# Side-chain replacements in a nanobody against a Nocardioides response regulator

The target was a response regulator from Nocardioides, or possibly one domain of it.

Target sequence: MVNTLVVDDDVDVLEFVAALLGRAGHEVTTSVNGLEAFDLLLAEDFDLCVLDHELPGLTGLEIAGAFRESGKTTRFVLVSGLTRLKLEGAEPIHEFVRKPFDPDQFLKIVKELLAT

Starting nanobody, numbered sequentially along the chain: QVQLQESGGGLVQAGGSLRLSCAASGNISDVDFMGWYRQAPGKEREFVAGIVRGDYILYADSVKGRFTISRDNAKNTVYLQMNSLKPEDTAVYYCAVVKRGERGRRRAYFYWGQGTQVTVSS

Here is the predicted structure of the unmutated complex.
């Protein structure tokens, strides 16, 4: 069972990604803002966190960066409508996926990431 | 097994400053997070600022540029310098420490101080 957090302030994207990963066998928790997501990541161990780039409260990069040296094994995937981001402290982000994305390709990326 | 003591709250005029302190004692090894939350009347407790393991500092958007968190490791104390205070900053401010859960448990444990009142008058 893969325990997954999906964070996106766009409810349509959030529901789409949550359904996609749920069908793939993930146990999915959702959040619409960075503050709630930060609290969830502090409180629980997730195997995967799928983050929007721009979130109310805290940005996706700030959240991923906070856990870089925490000893947690959570993998972070950033999802963004922007072309290739220039990431300061990019080590916390394990994969980047541009919106809009192909669902099959997204699932392949996630599966390969979690196999490492 | 962690005790937290906040100090530094009080009444201040809008535009003013306060400095909060939180001293930690007890079993403070393996701390993943130390920082500040606040709770205004009738609202849920919300994150303000914190230091995550590895010296990563975070601020909620509502306080960026106005609040500064710092730490004195020798005293196991974190500070919150609050400048340019606004009436909406009025709340009880709680120090929090998060430790990783014991082996076999997935949840971390939050330790909370008793809180210190900050009141900002217009």

All structures and changes in binding described here were predicted by computation, and none was checked by measurement.

## 1. R53→V

The first replacement, R53→V in the binder's CDR2, was predicted to be neutral. Arginine had rested against target S70, and valine did the same, so this contact appeared to need neither length nor charge. The starting design remained the template, the best design so far on which each step was built.

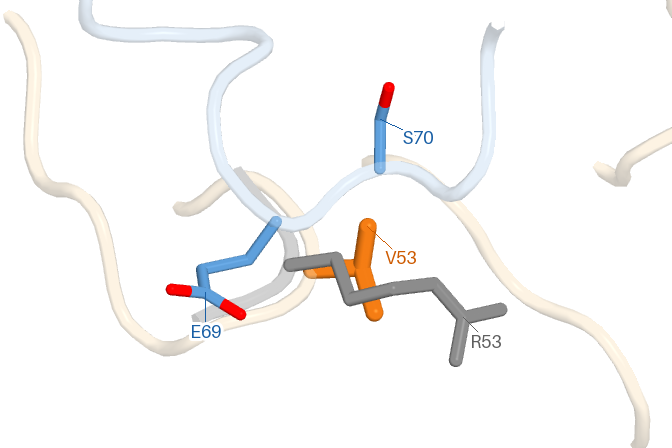
R53→V is shown near target E69 and S70, with the old side chain in gray, the new one in orange and the target's residues in blue. Each close-up shows one of several predicted models, with close polar atoms joined by dashes; the text counts only contacts that most of the models share.

## 2. R100→T and R107→F

With R100→T and R107→F together in CDR3, the modelled interaction got weaker. Binder R100 had only grazed target S70, G71 and K72, as R107 had grazed target A43 and E44. The variant could not be placed reliably, and such faint contacts did not explain the loss. Both arginines stayed.

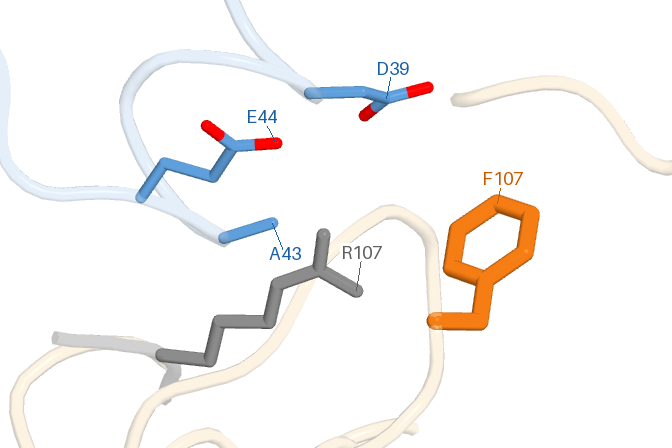
R107→F is overlaid on the template's pose beside target D39, A43 and E44.

## 3. Y56→W

Y56→W in CDR2 was expected to hurt binding. Tyrosine had lain against G65 and A66 on a target helix, and tryptophan kept both contacts while also reaching target R68. The wider reach brought no benefit, perhaps because the larger ring fitted poorly so close to the helix. The template was unchanged.

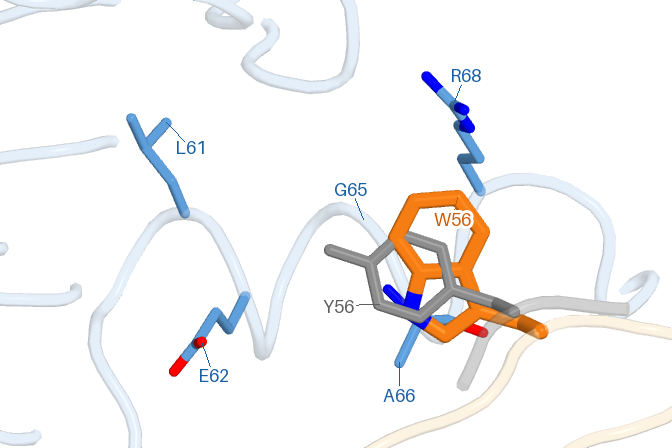
Y56→W is shown with target L61, E62, G65, A66 and R68.

## 4. Y56→L and A108→V

When Y56→L in CDR2 was paired with A108→V in CDR3, predicted affinity fell steeply. No dependable pose emerged, and the pair was dropped. In the template, Y56 touched target G65 and A66, while A108 sat against target A43 and shared a backbone hydrogen bond with it. A branched valine might have crowded that close approach, but the two effects could not be separated.

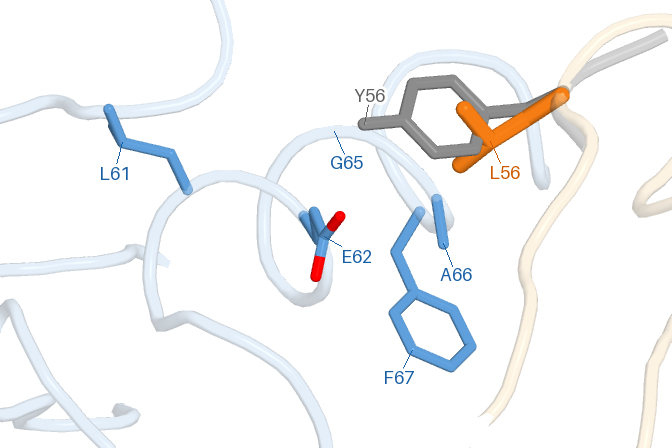
Y56→L is superimposed on the template's pose near target L61, E62, G65, A66 and F67.

## 5. F110→W

F110→W in CDR3 left predicted affinity about where it was. Phenylalanine had contacted target A43, whereas tryptophan leaned on the neighbouring L42. Either aromatic ring seemed able to cover this nonpolar stretch of helix, and the template kept phenylalanine.

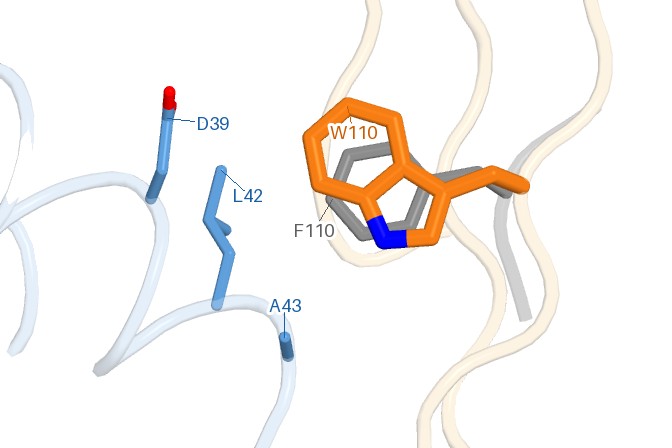
F110→W appears beside target D39, L42 and A43.

## 6. F110→L

At the same position, F110→L was predicted to be strongly deleterious. The ring that had met target A43 was gone, and the variant had no trustworthy placement. Since leucine is also hydrophobic and tryptophan had been tolerated, the position probably needed the size or flat face of an aromatic ring. F110 was retained.

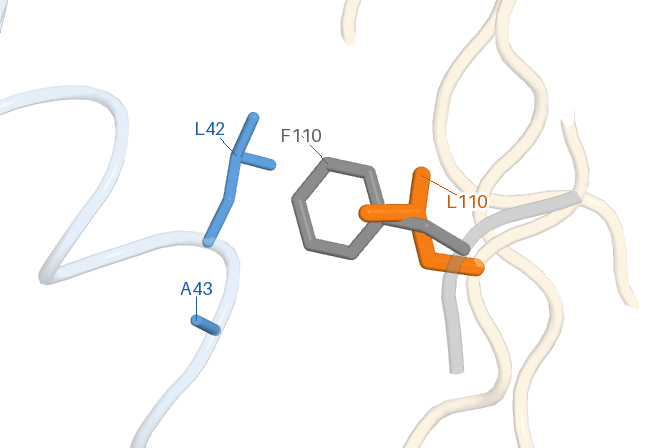
F110→L is laid over the template's pose next to target L42 and A43.

## 7. L58→P and F110→S

Combining L58→P in CDR2 with F110→S in CDR3 made the modelled interaction much weaker. Binder L58 had nestled among target F38, L58, E62 and A66, and binder F110 against target A43; the variant's own pose was uncertain. Proline may have distorted the CDR2 backbone, although step 6 suggested that losing the ring at 110 could have been enough. Neither replacement was kept.

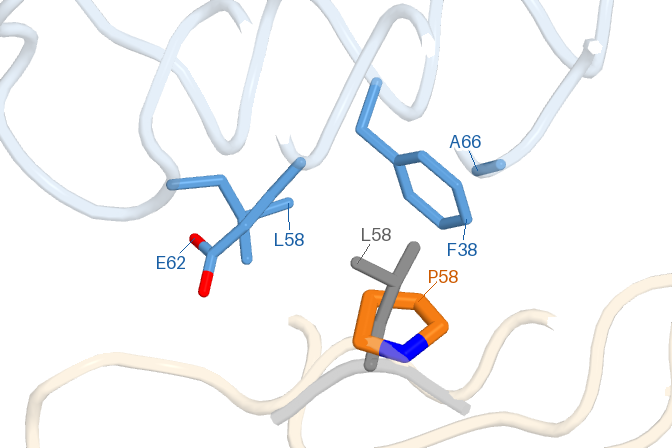
Binder L58→P is overlaid on the template's pose among target F38, L58, E62 and A66.

## 8. Y59→F

The predicted effect of Y59→F in CDR2 was negligible. Both rings only brushed target L58, so the tyrosine hydroxyl apparently contributed little to the interface. Y59 stayed in the template.

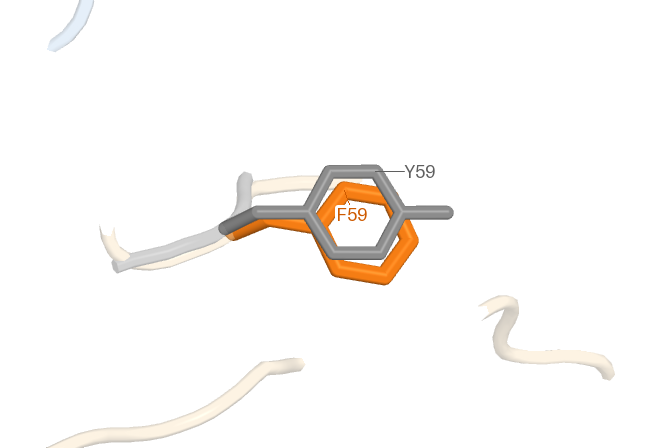
Y59→F is shown with no target residue near enough to be drawn.

## 9. R53→K

With R53→K in CDR2, predicted affinity rose. Lysine lay against target S70 just as arginine had, but elsewhere binder R100 gained a salt bridge with target D45. The benefit may therefore have been indirect, through a small shift that let CDR3 reach this acidic loop residue. The local contact did not explain why lysine differed from arginine and valine. This variant became the template.

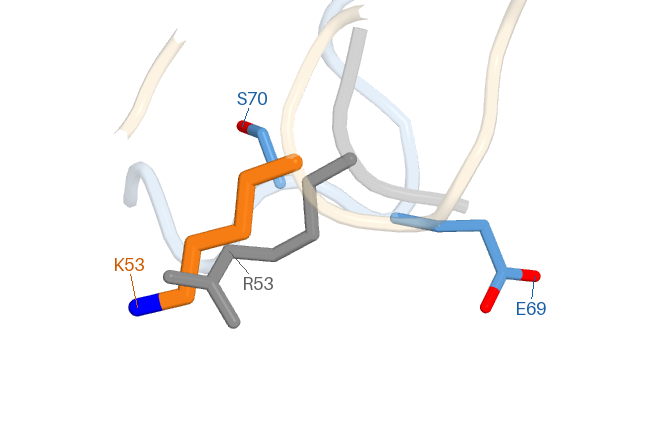
R53→K is drawn alongside target E69 and S70.

## 10. Y56→S

Y56→S in CDR2 was predicted to be beneficial. Serine kept the contact with target A66 and gave up the one with G65. Taken with the tryptophan result, this suggested that a bulky ring was a burden here and that a small side chain let CDR2 settle more easily against the helix. S56 joined K53 in the template.

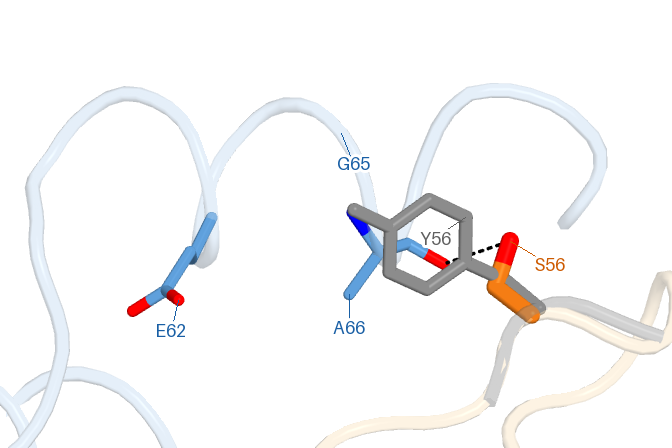
Y56→S is shown facing target E62, G65 and A66.

## 11. L58→V and G104→N

After L58→V in CDR2 and G104→N in CDR3, the modelled interaction got stronger. Valine preserved leucine's contacts with the nonpolar target residues F38, L58 and A66, but no longer pressed on the charged E62. Binder position 104 had no persistent target contact before or after. The shorter side chain may have suited the hydrophobic patch better, though an effect of asparagine on the shape of CDR3 could not be excluded. Both replacements were carried forward.

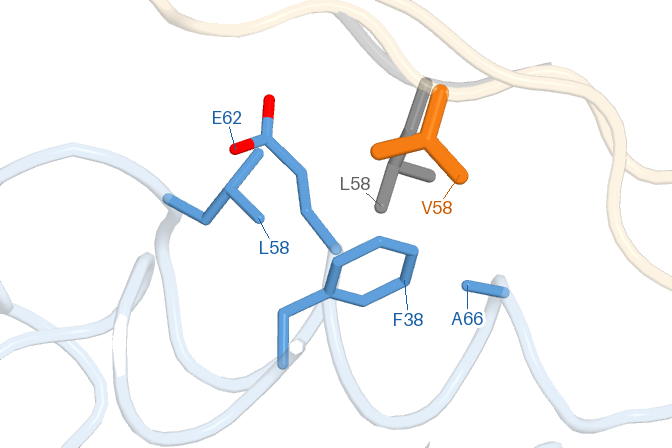
Binder L58→V appears with target F38, L58, E62 and A66.

## 12. S56→N

S56→N was expected neither to help nor to hurt. Asparagine touched target A66 as serine had and added hydrogen bonds to the backbone of target A66 and R68. Polar groups must shed water to form such bonds, which may have cancelled the gain. The template kept serine.

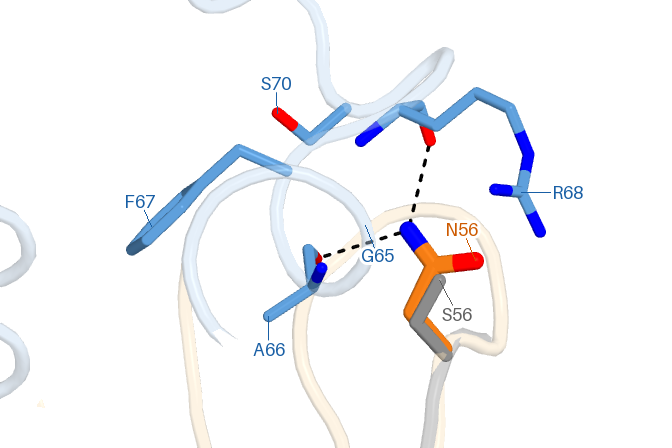
S56→N is shown near target G65, A66, F67, R68 and S70.

## 13. F33→S

In CDR1, F33→S had a large negative predicted effect. Phenylalanine had spanned target F38 and L42, hydrophobic residues one helical turn apart, and with serine no convincing pose was found. A small polar side chain presumably left that patch uncovered. F33 was retained.

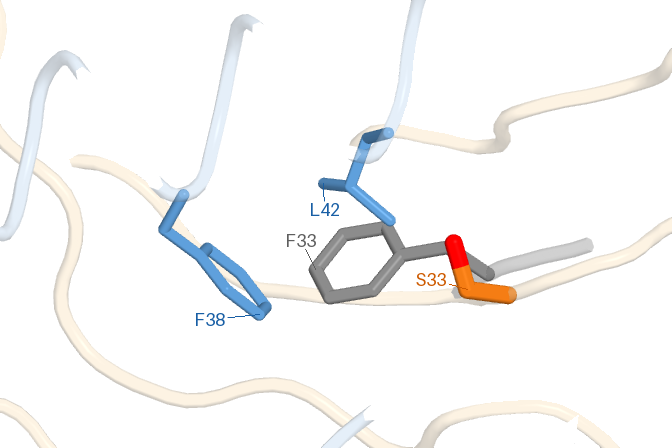
F33→S is superimposed on the template's pose beside target F38 and L42.

## 14. F33→Y and Y59→I

F33→Y in CDR1 together with Y59→I in CDR2 was predicted to be deleterious. Tyrosine still covered target F38 and L42, and position 59 still only skimmed target L58. The losses lay in the framework: binder Y37 stopped packing against target D39, and binder D61 lost its backbone hydrogen bond with target G57. Either replacement could have nudged the nanobody out of position, and neither was adopted.

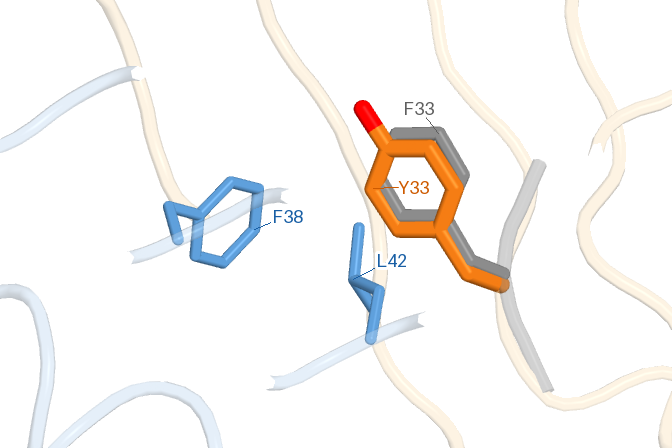
F33→Y is drawn with target F38 and L42.

## 15. V58→I and F110→Q

With V58→I in CDR2 and F110→Q in CDR3, predicted affinity fell sharply. Isoleucine met target F38, L58 and A66 just as valine had. Binder F110, which in this template lay against target D39 and L42, gave way to a glutamine with no lasting contact. Backbone hydrogen bonds from binder D61 to target G57 and from binder R106 to target D45 also disappeared. Loss of the ring was the likelier cause, given step 6, but this pair did not isolate it. The template stood.

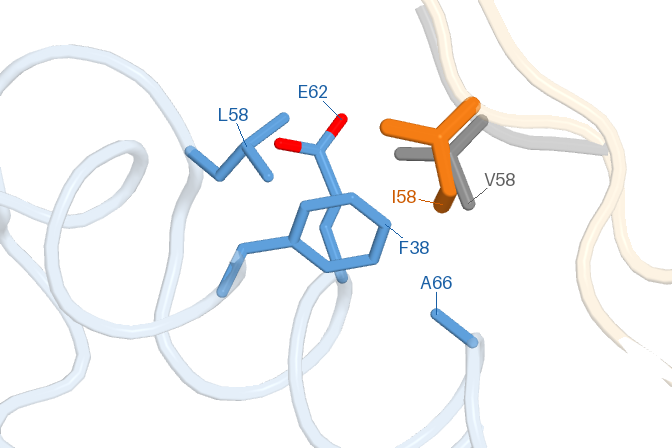
V58→I is shown among target F38, L58, E62 and A66.

## 16. G54→H and V98→F

The pairing of G54→H in CDR2 with V98→F in CDR3 was expected to hurt binding badly. G54 had scarcely reached target E69, while V98 had rested on target L42. The variant could not be positioned with confidence. Both replacements added bulk, so crowding at either site was plausible, as was a need for glycine's flexibility. Both were discarded.

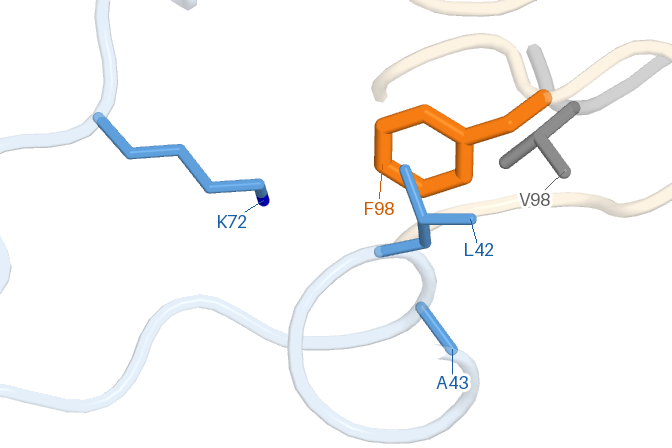
V98→F appears near target L42, A43 and K72.

## 17. F33→L and R106→H

F33→L in CDR1 and R106→H in CDR3 were together predicted to be neutral. Leucine held on to target L42 but not F38. R106 had lain against target D45, hydrogen-bonded to its backbone and formed a salt bridge with target D47; histidine offered only hydrogen bonding to D45.

Elsewhere, binder V58, V98 and F110 lost their packing against target F38, L42 and D39, respectively, while binder D61 settled against target G57 and F110 against target A43. These contacts did not readily explain why so much change cost so little. The template was left as it was.

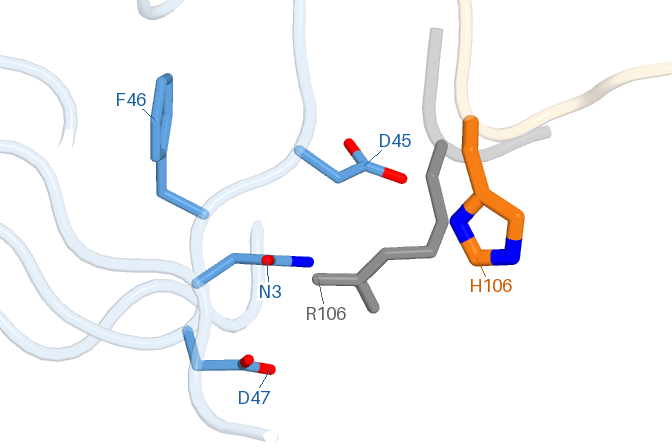
R106→H is shown beside target N3, D45, F46 and D47.

## 18. R106→M and F110→R

R106→M and F110→R, both in CDR3, weakened the modelled interaction. Methionine made only glancing contact with target D45, giving up arginine's hydrogen bonds there and its salt bridge with target D47. R110 formed a salt bridge with target D39 in place of the ring's packing against D39 and L42. Binder V98 also left target L42, and binder D61 and A108 lost their backbone hydrogen bonds with target G57 and A43. The new charge pair apparently could not offset these combined losses, and the variant was set aside.

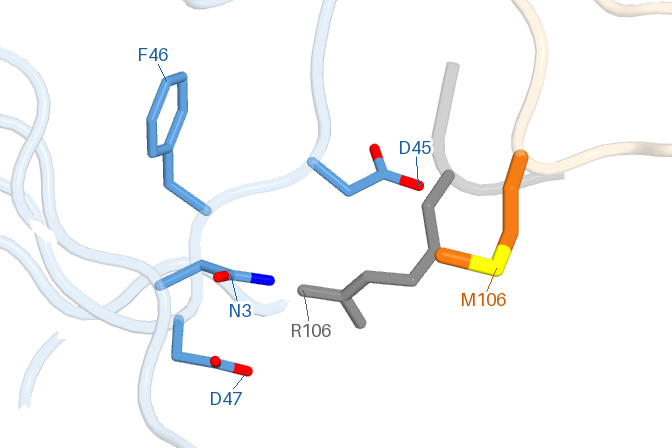
R106→M is drawn with target N3, D45, F46 and D47.

## The final design

The best design came from step 11 and carried R53→K, Y56→S, L58→V and G104→N. Its predicted binding was far better than that of the starting nanobody, and its interface was modelled with confidence.

Final sequence: QVQLQESGGGLVQAGGSLRLSCAASGNISDVDFMGWYRQAPGKEREFVAGIVKGDSIVYADSVKGRFTISRDNAKNTVYLQMNSLKPEDTAVYYCAVVKRGERNRRRAYFYWGQGTQVTVSS

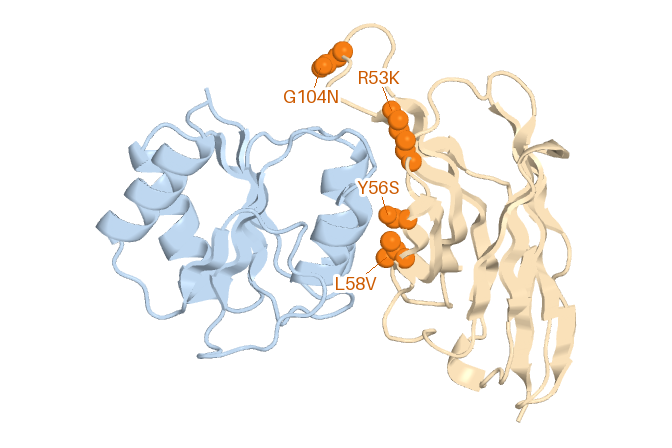
The whole final complex is shown with the target in pale blue, the binder in pale orange and the side chains that differ from the start as orange spheres.

## What this target wanted from a binder

The predictions favored hydrophobic cover for the target helix running through L35, F38, L42 and A43, supplied by binder F33, F47, V52, V58, V98, A108 and F110. Position 110 did best with an aromatic ring, either phenylalanine or tryptophan. Position 33 appeared to need a sizeable nonpolar side chain, with leucine tolerated in one paired replacement.

Near target A66, the models preferred compact binder residues: serine or asparagine at 56, and valine at 58, although valine's gain was seen only together with N104. At 53, lysine did better than arginine.

Polar contacts surrounded this core in the final model. Binder R100, R106 and K64 formed salt bridges with target D45, D47 and E62, respectively, suggesting that basic side chains suited the acidic rim, though histidine at 106 was tolerated alongside L33. Binder Y37 hydrogen-bonded to target D39, and the backbones of binder D61, R106 and A108 paired with those of target G57, D45 and A43.

The predictions argued most directly against serine at 33, large rings at 56 and removal of the aromatic ring at 110. On the weaker evidence of paired replacements, they also disfavored proline at 58, added bulk at 54, 98 or 108, and trading the CDR3 arginines at 100, 106 and 107 for threonine, methionine and phenylalanine, respectively.